The target is a glyoxalase from Streptomyces, possibly a single domain of it.

Target sequence: MTILKTYARLWTEDLDRALPLLEQLTGAQVDLRLTFHAVELAALGDFLVIAGPADERAKYAHASATVVVDDLDDLRTTLTAAGATVTTPTTAGPTGRFLYARHLDGAEIEYVEWTPELRRRLLGR

Starting nanobody, numbered sequentially along the chain: QVQLVESGGGLVQVGGSLRLSCVVSGSSFGLFFVGWYRQAPGKRREMVADIYSSGYIDYAGSVKGRFTISRDNAKKTSYLQMNNVKPEDTGVYYCRLDFPKRYWGQGTQVTVSS

Predicted structure:
Amino acid sequence: MTILKTYARLWTEDLDRALPLLEQLTGAQVDLRLTFHAVELAALGDFLVIAGPADERAKYAHASATVVVDDLDDLRTTLTAAGATVTTPTTAGPTGRFLYARHLDGAEIEYVEWTPELRRRLLGR
Amino acid sequence: QVQLVESGGGLVQVGGSLRLSCVVSGSSFGLFFVGWYRQAPGKRREMVADIYSSGYIDYAGSVKGRFTISRDNAKKTSYLQMNNVKPEDTGVYYCRLDFPKRYWGQGTQVTVSS
Repeated sequence: MTILKTYARLWTEDLDRALPLLEQLTGAQVDLRLTFHAVELAALGDFLVIAGPADERAKYAHASATVVVDDLDDLRTTLTAAGATVTTPTTAGPTGRFLYARHLDGAEIEYVEWTPELRRRLLGR
Repeated sequence: QVQLVESGGGLVQVGGSLRLSCVVSGSSFGLFFVGWYRQAPGKRREMVADIYSSGYIDYAGSVKGRFTISRDNAKKTSYLQMNNVKPEDTGVYYCRLDFPKRYWGQGTQVTVSS
């Protein structure tokens, strides 16, 4: 399996207030924006911004990053062999499939496998 | 030049049914993230239903089991089937497309009469 993209997570009340500085700092434009449950998500450069009411966005604060891979099942096997704990099992989501895993040293990360169509649109491959 | 045009709104009796349509034009992208929102007078615009490229669907709790979102990618059209409507379903219904940017339709009025 290959890591395709890594996002640092940011949390905010309002995307429109948060995005201008990030656009200036990165020189990038938002290339993925969607609503999921009571939060909005925006991908910009290497940031994933999660916006919504404090209690809603707090549900996502336990993980520091979102990492996109080409094979989520192979990733899970590698993580568990290394002693990581799957804290959220493979689940269907808006962009494909995802899981959460806590590494042995305590870091918790969301791992995502995009649908082929979305991957092609965002990465050209 | 992406345009979203809603249709199918109107007057419906409590307990009745109505089907809304949203036709998307001017986009070279598929209907990756399509949703329906509504706004009652004096209230904030709220999510009703979202359908994602993965096939994942999310509903507001107040409409779950009564409303069904669907899409026809060949026609670039999203549908909202509203069954067993209630007075609180009254409002302007907006179609939304979230990829690559957020686009909104102009809205279609739904009025539930008692």

All structures and binding effects described here are computed, not measured.

## Variant 1: F33L + D50L

The binder's F33, in CDR1, rests against target residues L32, L34 and L118, while its D50, in CDR2, only grazes target T35. It would seem that F33L + D50L leaves the predicted affinity lower, so the starting sequence remains the working design.

The variant has no reliable pose from which to read new contacts. Leucine may cover the target's hydrophobic patch less well than an aromatic ring does, but either mutation could be responsible.

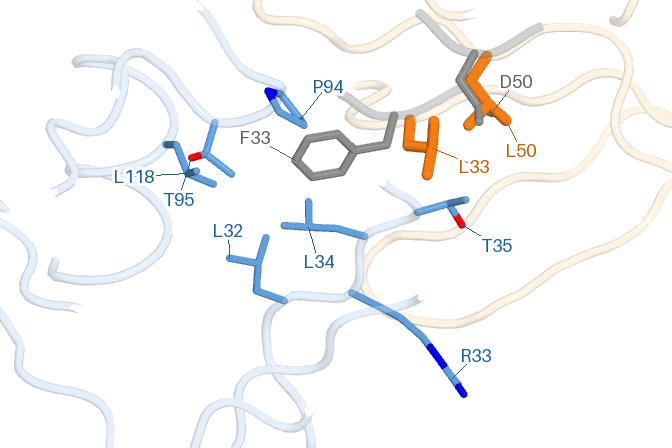
F33L + D50L near target L32, L34, T35 and L118, with old side chains in gray, new ones in orange and target residues in blue. Each close-up shows one of several predicted models, with close polar atoms joined by dashes; the discussion ignores those that don't recur across predictions.

## Variant 2: F32K

F32K puts a positive charge in CDR1, replacing a ring that lies against the target's helical residues E117 and R121. The mutation is predicted to make the nanobody bind much worse.

Its placement on the target becomes uncertain. Although lysine could in principle pair with target E117, it gives up a flat packing surface and may be repelled by target R121.

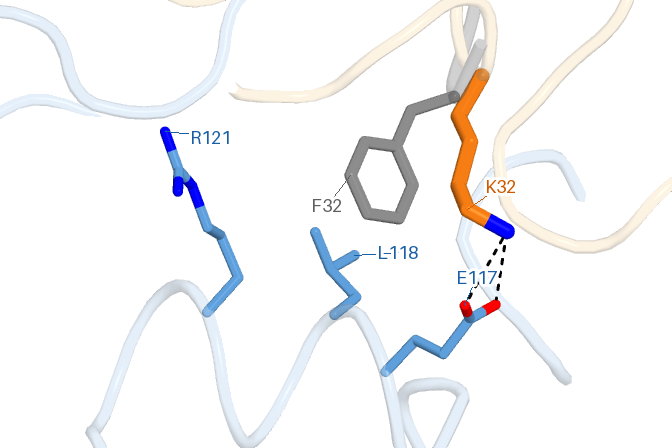
F32K beside target E117, L118 and R121.

## Variant 3: D50R + Y52L

In CDR2, Y52 touches target L34, T35 and P94 and hydrogen-bonds to the T35 backbone, whereas the binder's D50 hardly reaches T35. After D50R + Y52L, the computed affinity is far lower.

No dependable pose emerges. The cost could come from fitting in a long, oppositely charged arginine, from exchanging tyrosine for leucine, or from both.

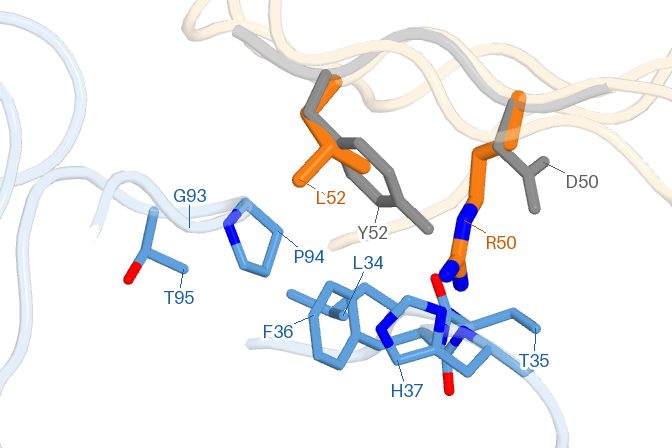
D50R + Y52L laid onto the working design's pose, near target L34, T35, F36 and P94.

## Variant 4: Y52M

Here the binder's Y52 changes alone, so a flexible methionine replaces the ring that meets target L34, T35 and P94. Y52M appears to leave the modelled affinity lower.

The complex is too uncertain to show what methionine touches. It cannot reproduce the hydrogen bond of tyrosine's hydroxyl, yet it still needs considerable room, so it may simply fit this spot poorly.

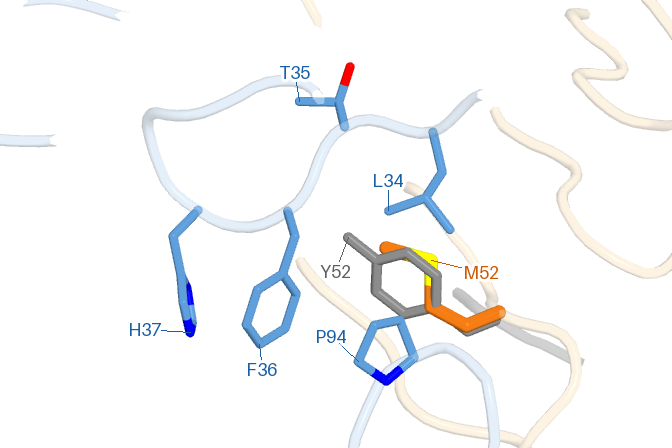
Y52M with target L34, T35, F36 and P94.

## Variant 5: Y52L

Y52L now comes without D50R, removing the same tyrosine contacts with target L34, T35 and P94. On its own, it is predicted to make the nanobody bind far worse.

Again there is no trustworthy pose, but the result shows that a large drop does not require D50R. Leucine fares worse than methionine, perhaps because its branched shape is harder to accommodate against the target's strand.

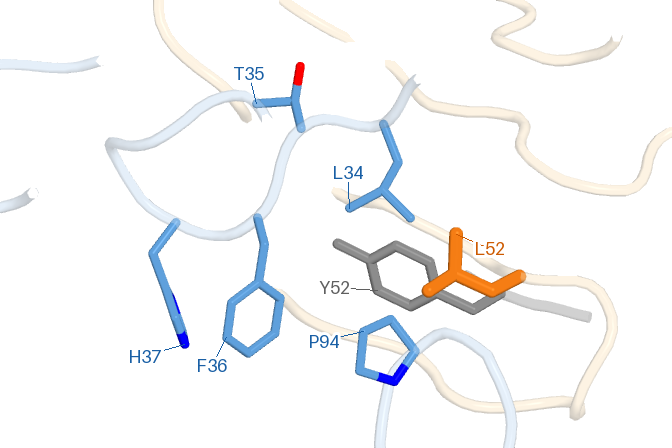
Y52L with target L34, T35, F36 and P94.

## Variant 6: S54Y

The binder's S54, also in CDR2, hydrogen-bonds to the backbone of target G93 and P94, where a strand runs into a loop. After S54Y, the expected affinity is much lower.

The variant cannot be placed with confidence. Tyrosine keeps a hydroxyl but carries it at the far end of a large ring, probably too far out to stand in for serine so close to the target backbone.

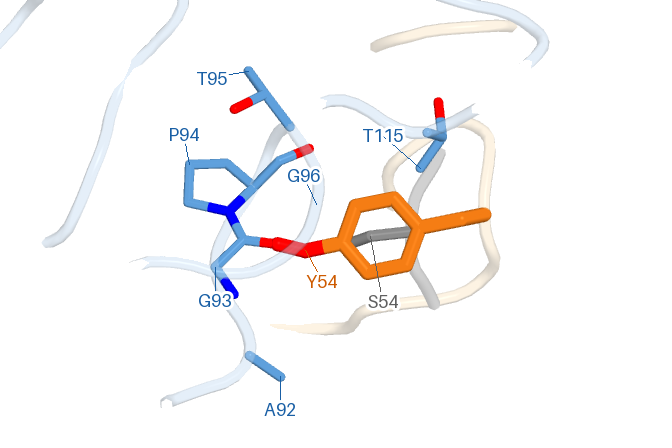
S54Y beside target G93, P94, T95 and T115.

## Variant 7: S54V

Valine is a more compact replacement for the serine that bonds to target G93 and P94. It would seem that S54V leaves the predicted affinity far lower.

With no reliable structure, the explanation rests on chemistry. Valine is branched and has no hydroxyl, so the result suggests that this site needs a side chain that is both small and polar.

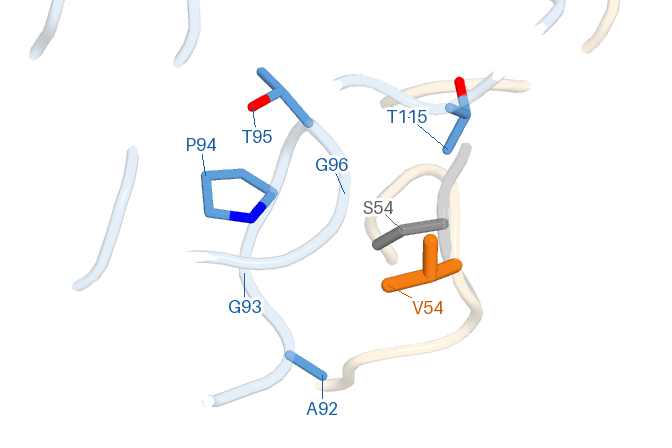
S54V beside target G93, P94, T95 and T115.

## Variant 8: D58H

At the end of CDR2, D58 hydrogen-bonds to the backbone and side chain of target H37. D58H is predicted to make the nanobody bind worse, and the starting sequence is still the working design.

The new contacts are unknown because the pose is uncertain. A bulkier, rigid histidine ring may be unable to present its polar atoms where the target can use them.

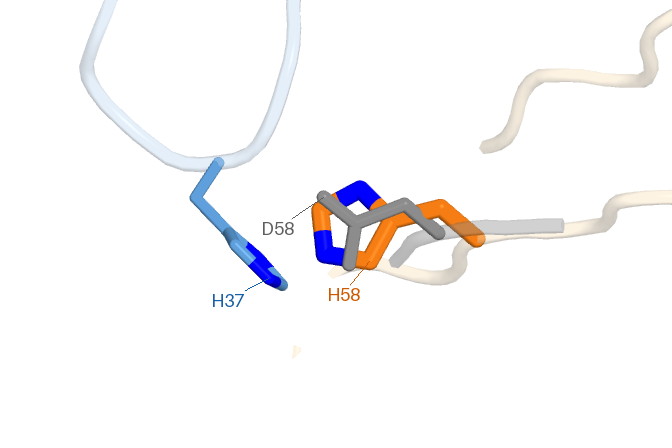
D58H next to target H37.

## Variant 9: D58Q + D98Q

This variant turns two binder aspartates into glutamines: D58, the partner of target H37, and D98 in CDR3, which only brushes target R33, L34 and T35. After D58Q + D98Q, the computed affinity is much higher, and this becomes the working design.

Q58 hydrogen-bonds to the backbone of target T35 and H37, and Q98 settles against target R33 and L34. Elsewhere, the binder's Y56 reaches target A92 and its P100 reaches target D31, while its F29 leaves target R121. Glutamine is longer than aspartate, is neutral, and can donate as well as accept hydrogen bonds, which plausibly suits an exposed strand. Neither mutation is tested alone, so the credit belongs to the pair.

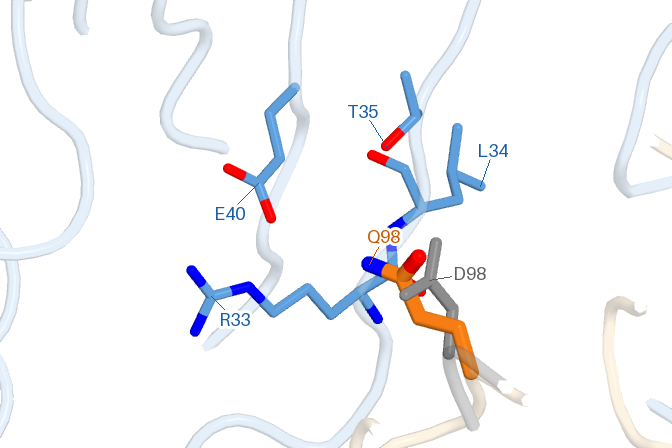
The D98Q mutation with target R33, L34, T35 and E40.

## Variant 10: S54N

In the new working design, S54 still bonds to the backbone of target G93 and P94, and S54N exchanges its hydroxyl for an amide. The change appears to leave the modelled affinity far lower.

N54 keeps those hydrogen bonds and also touches target T115, while the binder's Y52 gains contact with target L34. These contacts do not explain the drop. One possibility, consistent with tyrosine and valine, is that anything larger than serine strains the fit.

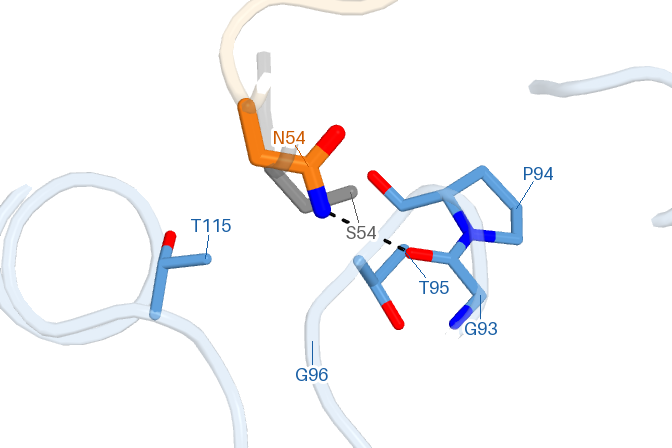
S54N among target G93, P94, G96 and T115.

## Variant 11: F99M

The binder's F99, in CDR3, nestles between L32 on a target strand and L118, R121 and L122 on a target helix. F99M is predicted to weaken binding.

M99 holds on to target L32 but loses the helix. Its CDR3 neighbours slip too, with Q98 leaving target R33 and P100 leaving target D31. Hydrophobicity alone is apparently not enough, and the broad ring may be what bridges strand and helix.

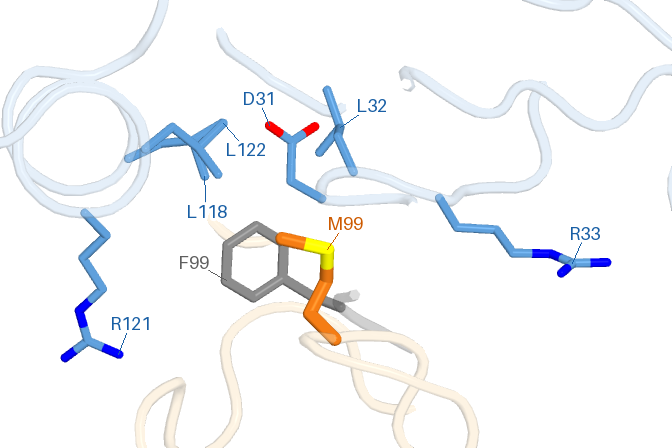
F99M with target L32, L118, R121 and L122.

## Variant 12: P100A

Next along CDR3, P100 sits against target D31. After P100A, the predicted affinity is higher, so the mutation joins D58Q + D98Q in the working design.

A100 keeps the contact with target D31, and the binder's F99 gains a backbone-to-backbone hydrogen bond with target R33. Farther away, the binder's Q58 trades its bond to the target T35 backbone for one to the H37 side chain. Proline restricts the backbone and lacks an amide hydrogen, so replacing it probably lets CDR3 line up better with the target strand.

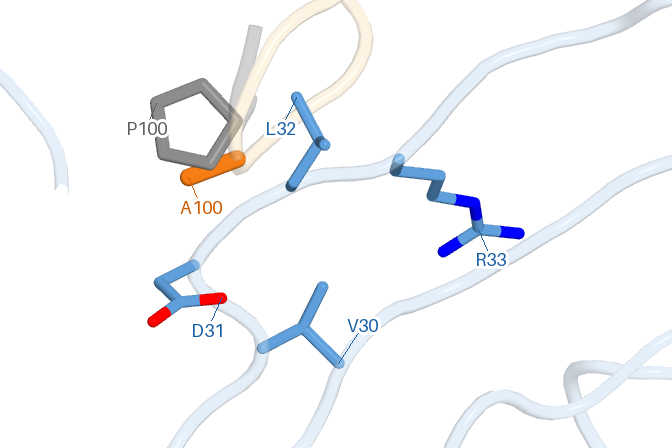
P100A beside target V30, D31, L32 and R33.

## Variant 13: Y52A

The binder's Y52 now lies against target T35 and P94 and bonds to the T35 backbone. Y52A cuts it back to a methyl group. It would seem that this leaves the computed affinity higher, and Y52A is carried forward.

A52 still touches target P94, which the binder's F33 now reaches as well. The binder's Q58 regains the target T35 backbone and releases the H37 side chain, while its Q98 loses a bond to that same T35 backbone. Target E40 switches its salt bridge from binder R102 to binder R96.

Alanine may make room for its neighbours to settle closer, whereas leucine and methionine keep bulk without tyrosine's shape. Those mutations were made in the starting sequence, however, so the changed background could also matter.

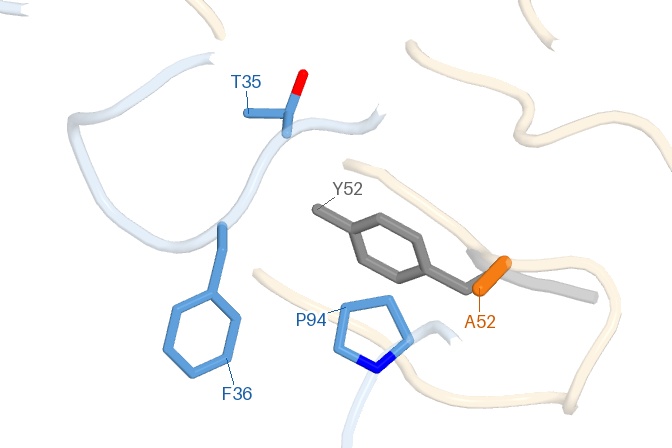
Y52A with target T35, F36 and P94.

## Variant 14: S54E + F99Y

S54E puts an acid in place of the serine bonded to target G93 and P94. F99Y adds a hydroxyl to the ring lying among target L32, L118, R121 and L122. Together they are predicted to make the nanobody bind worse.

E54 loses serine's hydrogen bonds, touches target T115 and sits near the like charge of target E117. Y99 keeps most of the ring's contacts and the backbone bond to target R33, but loses target L122. The binder's L31, Y56 and R102 also give up some packing, though its Y37 gains a bond to target E40. The glutamate looks unfavorable, but its effect cannot be separated from the tyrosine's.

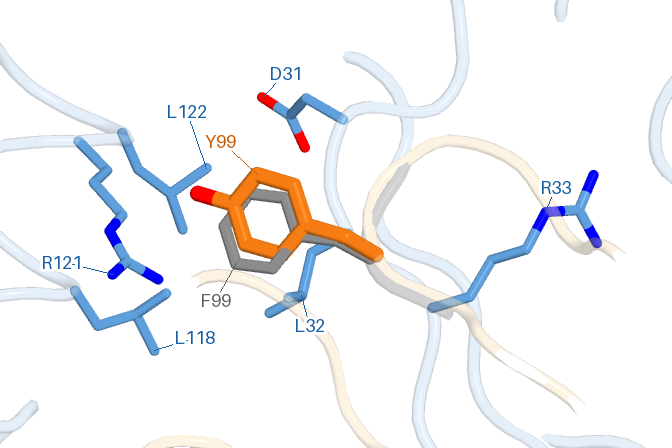
The F99Y mutation with target L32, R33, L118, R121 and L122.

## Variant 15: Q58R

The binder's Q58 bonds to the backbone of target T35 and H37 and leans on F36 between them. After Q58R, the expected affinity is far lower.

R58 retains target F36 and the H37 backbone but loses T35. The binder's Q98 also loses its bond to target T35, its F99 leaves target L122, and target E40 pairs with binder R102 instead of R96. The long, charged side chain may be nudging the wider interface out of position.

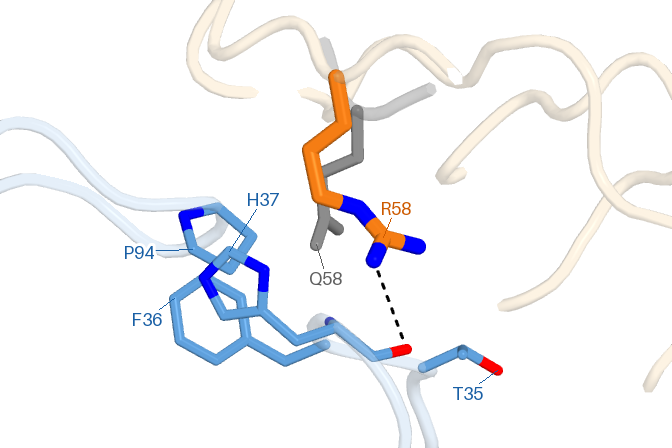
Q58R beside target T35, F36, H37 and P94.

## Variant 16: Q58G

Q58G removes the side chain that spans target T35, F36 and H37. This appears to leave the predicted affinity lower.

G58 makes no lasting contact with the target, and the binder's R102 comes away from target R33. The loss suggests that glutamine does useful work here. It is milder than with arginine, so an empty space may be easier to tolerate than an ill-fitting side chain.

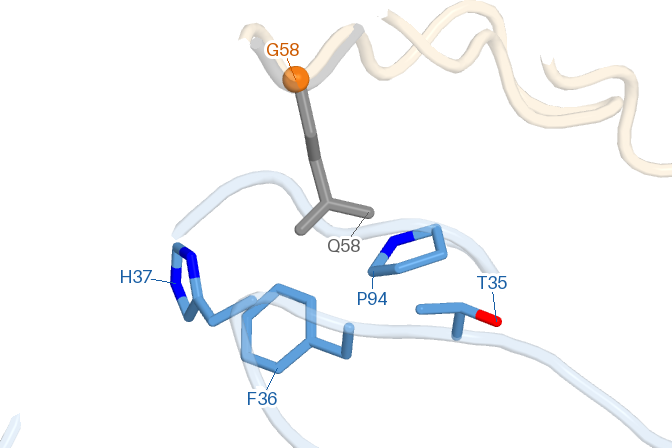
Q58G beside target T35, F36, H37 and P94.

## Variant 17: F33L

F33L returns without D50L, at a point where the binder's F33 covers target L32, L34 and P94. It is predicted to make the nanobody bind much worse.

L33 touches target L34 and T35 but reaches neither L32 nor P94. Target R33 loses its hydrogen bond to the binder's A100 backbone and its packing with binder R102, which takes over the salt bridge to target E40 from binder R96. As the first variant hinted, leucine seems too small to span this hydrophobic surface.

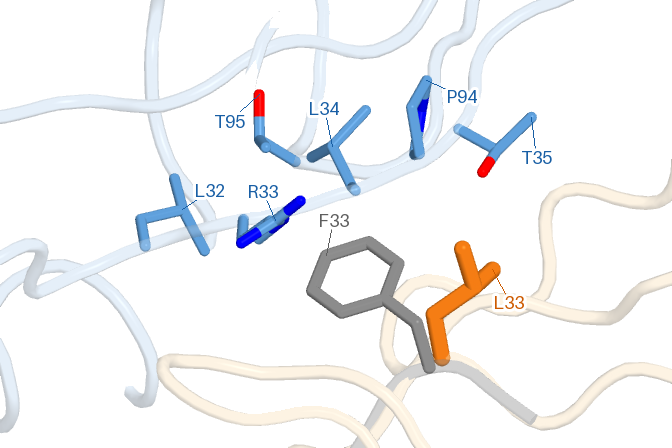
F33L with target L32, L34, T35 and P94.

## Variant 18: Y56F

In CDR2, Y56 lies across target F36, A92, G93 and P94, and Y56F removes only its hydroxyl. After the mutation, the computed affinity is about the same, and the working design keeps tyrosine.

F56 touches the same target residues, which suggests that the ring does the work. The salt bridge between binder R96 and target E40 disappears at no clear cost, so it is probably not essential.

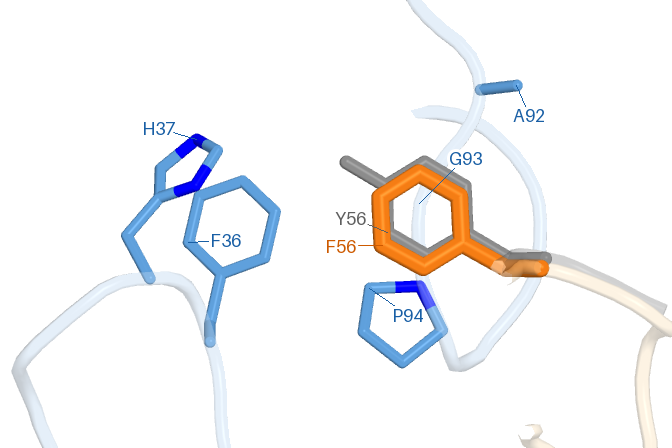
Y56F against target F36, A92, G93 and P94.

## Variant 19: F99H

F99H puts a smaller, more polar ring at the CDR3 position that packs against target L32, L118, R121 and L122. It would seem to leave the predicted affinity far lower.

H99 keeps the backbone bond to target R33 but none of that packing. The binder's L31 and R102 lose their packing with target E117 and R33 respectively, while its Y37 gains a bond to target T35. Taken with methionine, this suggests that the site needs a side chain that is both broad and nonpolar.

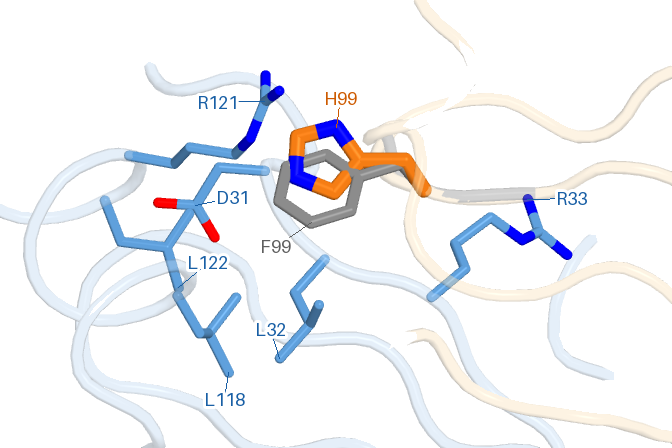
F99H with target L32, R33, L118, R121 and L122.

## The final design

The best design overall is Y52A + D58Q + D98Q + P100A. It has a confidently modelled interface and is predicted to bind far better than the starting nanobody.

Final sequence: QVQLVESGGGLVQVGGSLRLSCVVSGSSFGLFFVGWYRQAPGKRREMVADIASSGYIQYAGSVKGRFTISRDNAKKTSYLQMNNVKPEDTGVYYCRLQFAKRYWGQGTQVTVSS

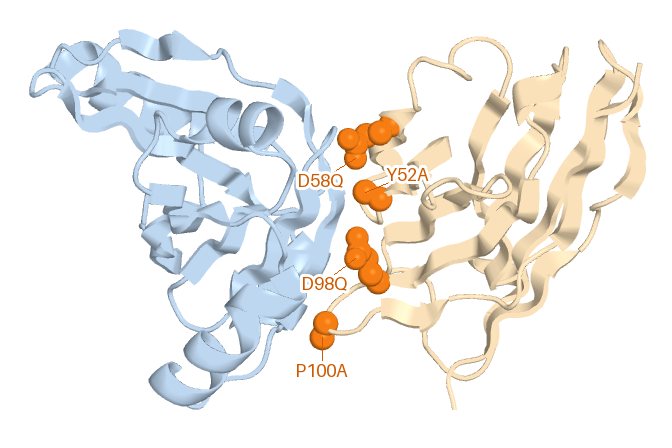
The whole final complex, with the target in pale blue, the binder in pale orange and the side chains of Y52A + D58Q + D98Q + P100A as orange spheres.

## What this target wants

The predictions favor aromatic rings on the target's hydrophobic surfaces. The binder's F33 spans target L32, L34 and P94, and its F99 links target L32 to the helix bearing L118, R121 and L122. At binder position 56, tyrosine and phenylalanine serve about equally well over target F36 and A92 to P94.

Along the target's D31 to H37 stretch, they favor neutral hydrogen-bonding partners: glutamines at binder positions 58 and 98, introduced as a pair, and alanine rather than proline at 100, which appears to help the CDR3 backbone pair with target R33. Beside target P94, small residues do best, with serine at binder position 54 and, in this background, alanine at 52.

On the binder, the predictions argue against leucine at 33, methionine or histidine at 99, and larger replacements for S54, even one that keeps its hydrogen bonds. Histidine, arginine and glycine all fare poorly at 58. In the starting sequence, so do lysine at 32 and leucine or methionine at 52.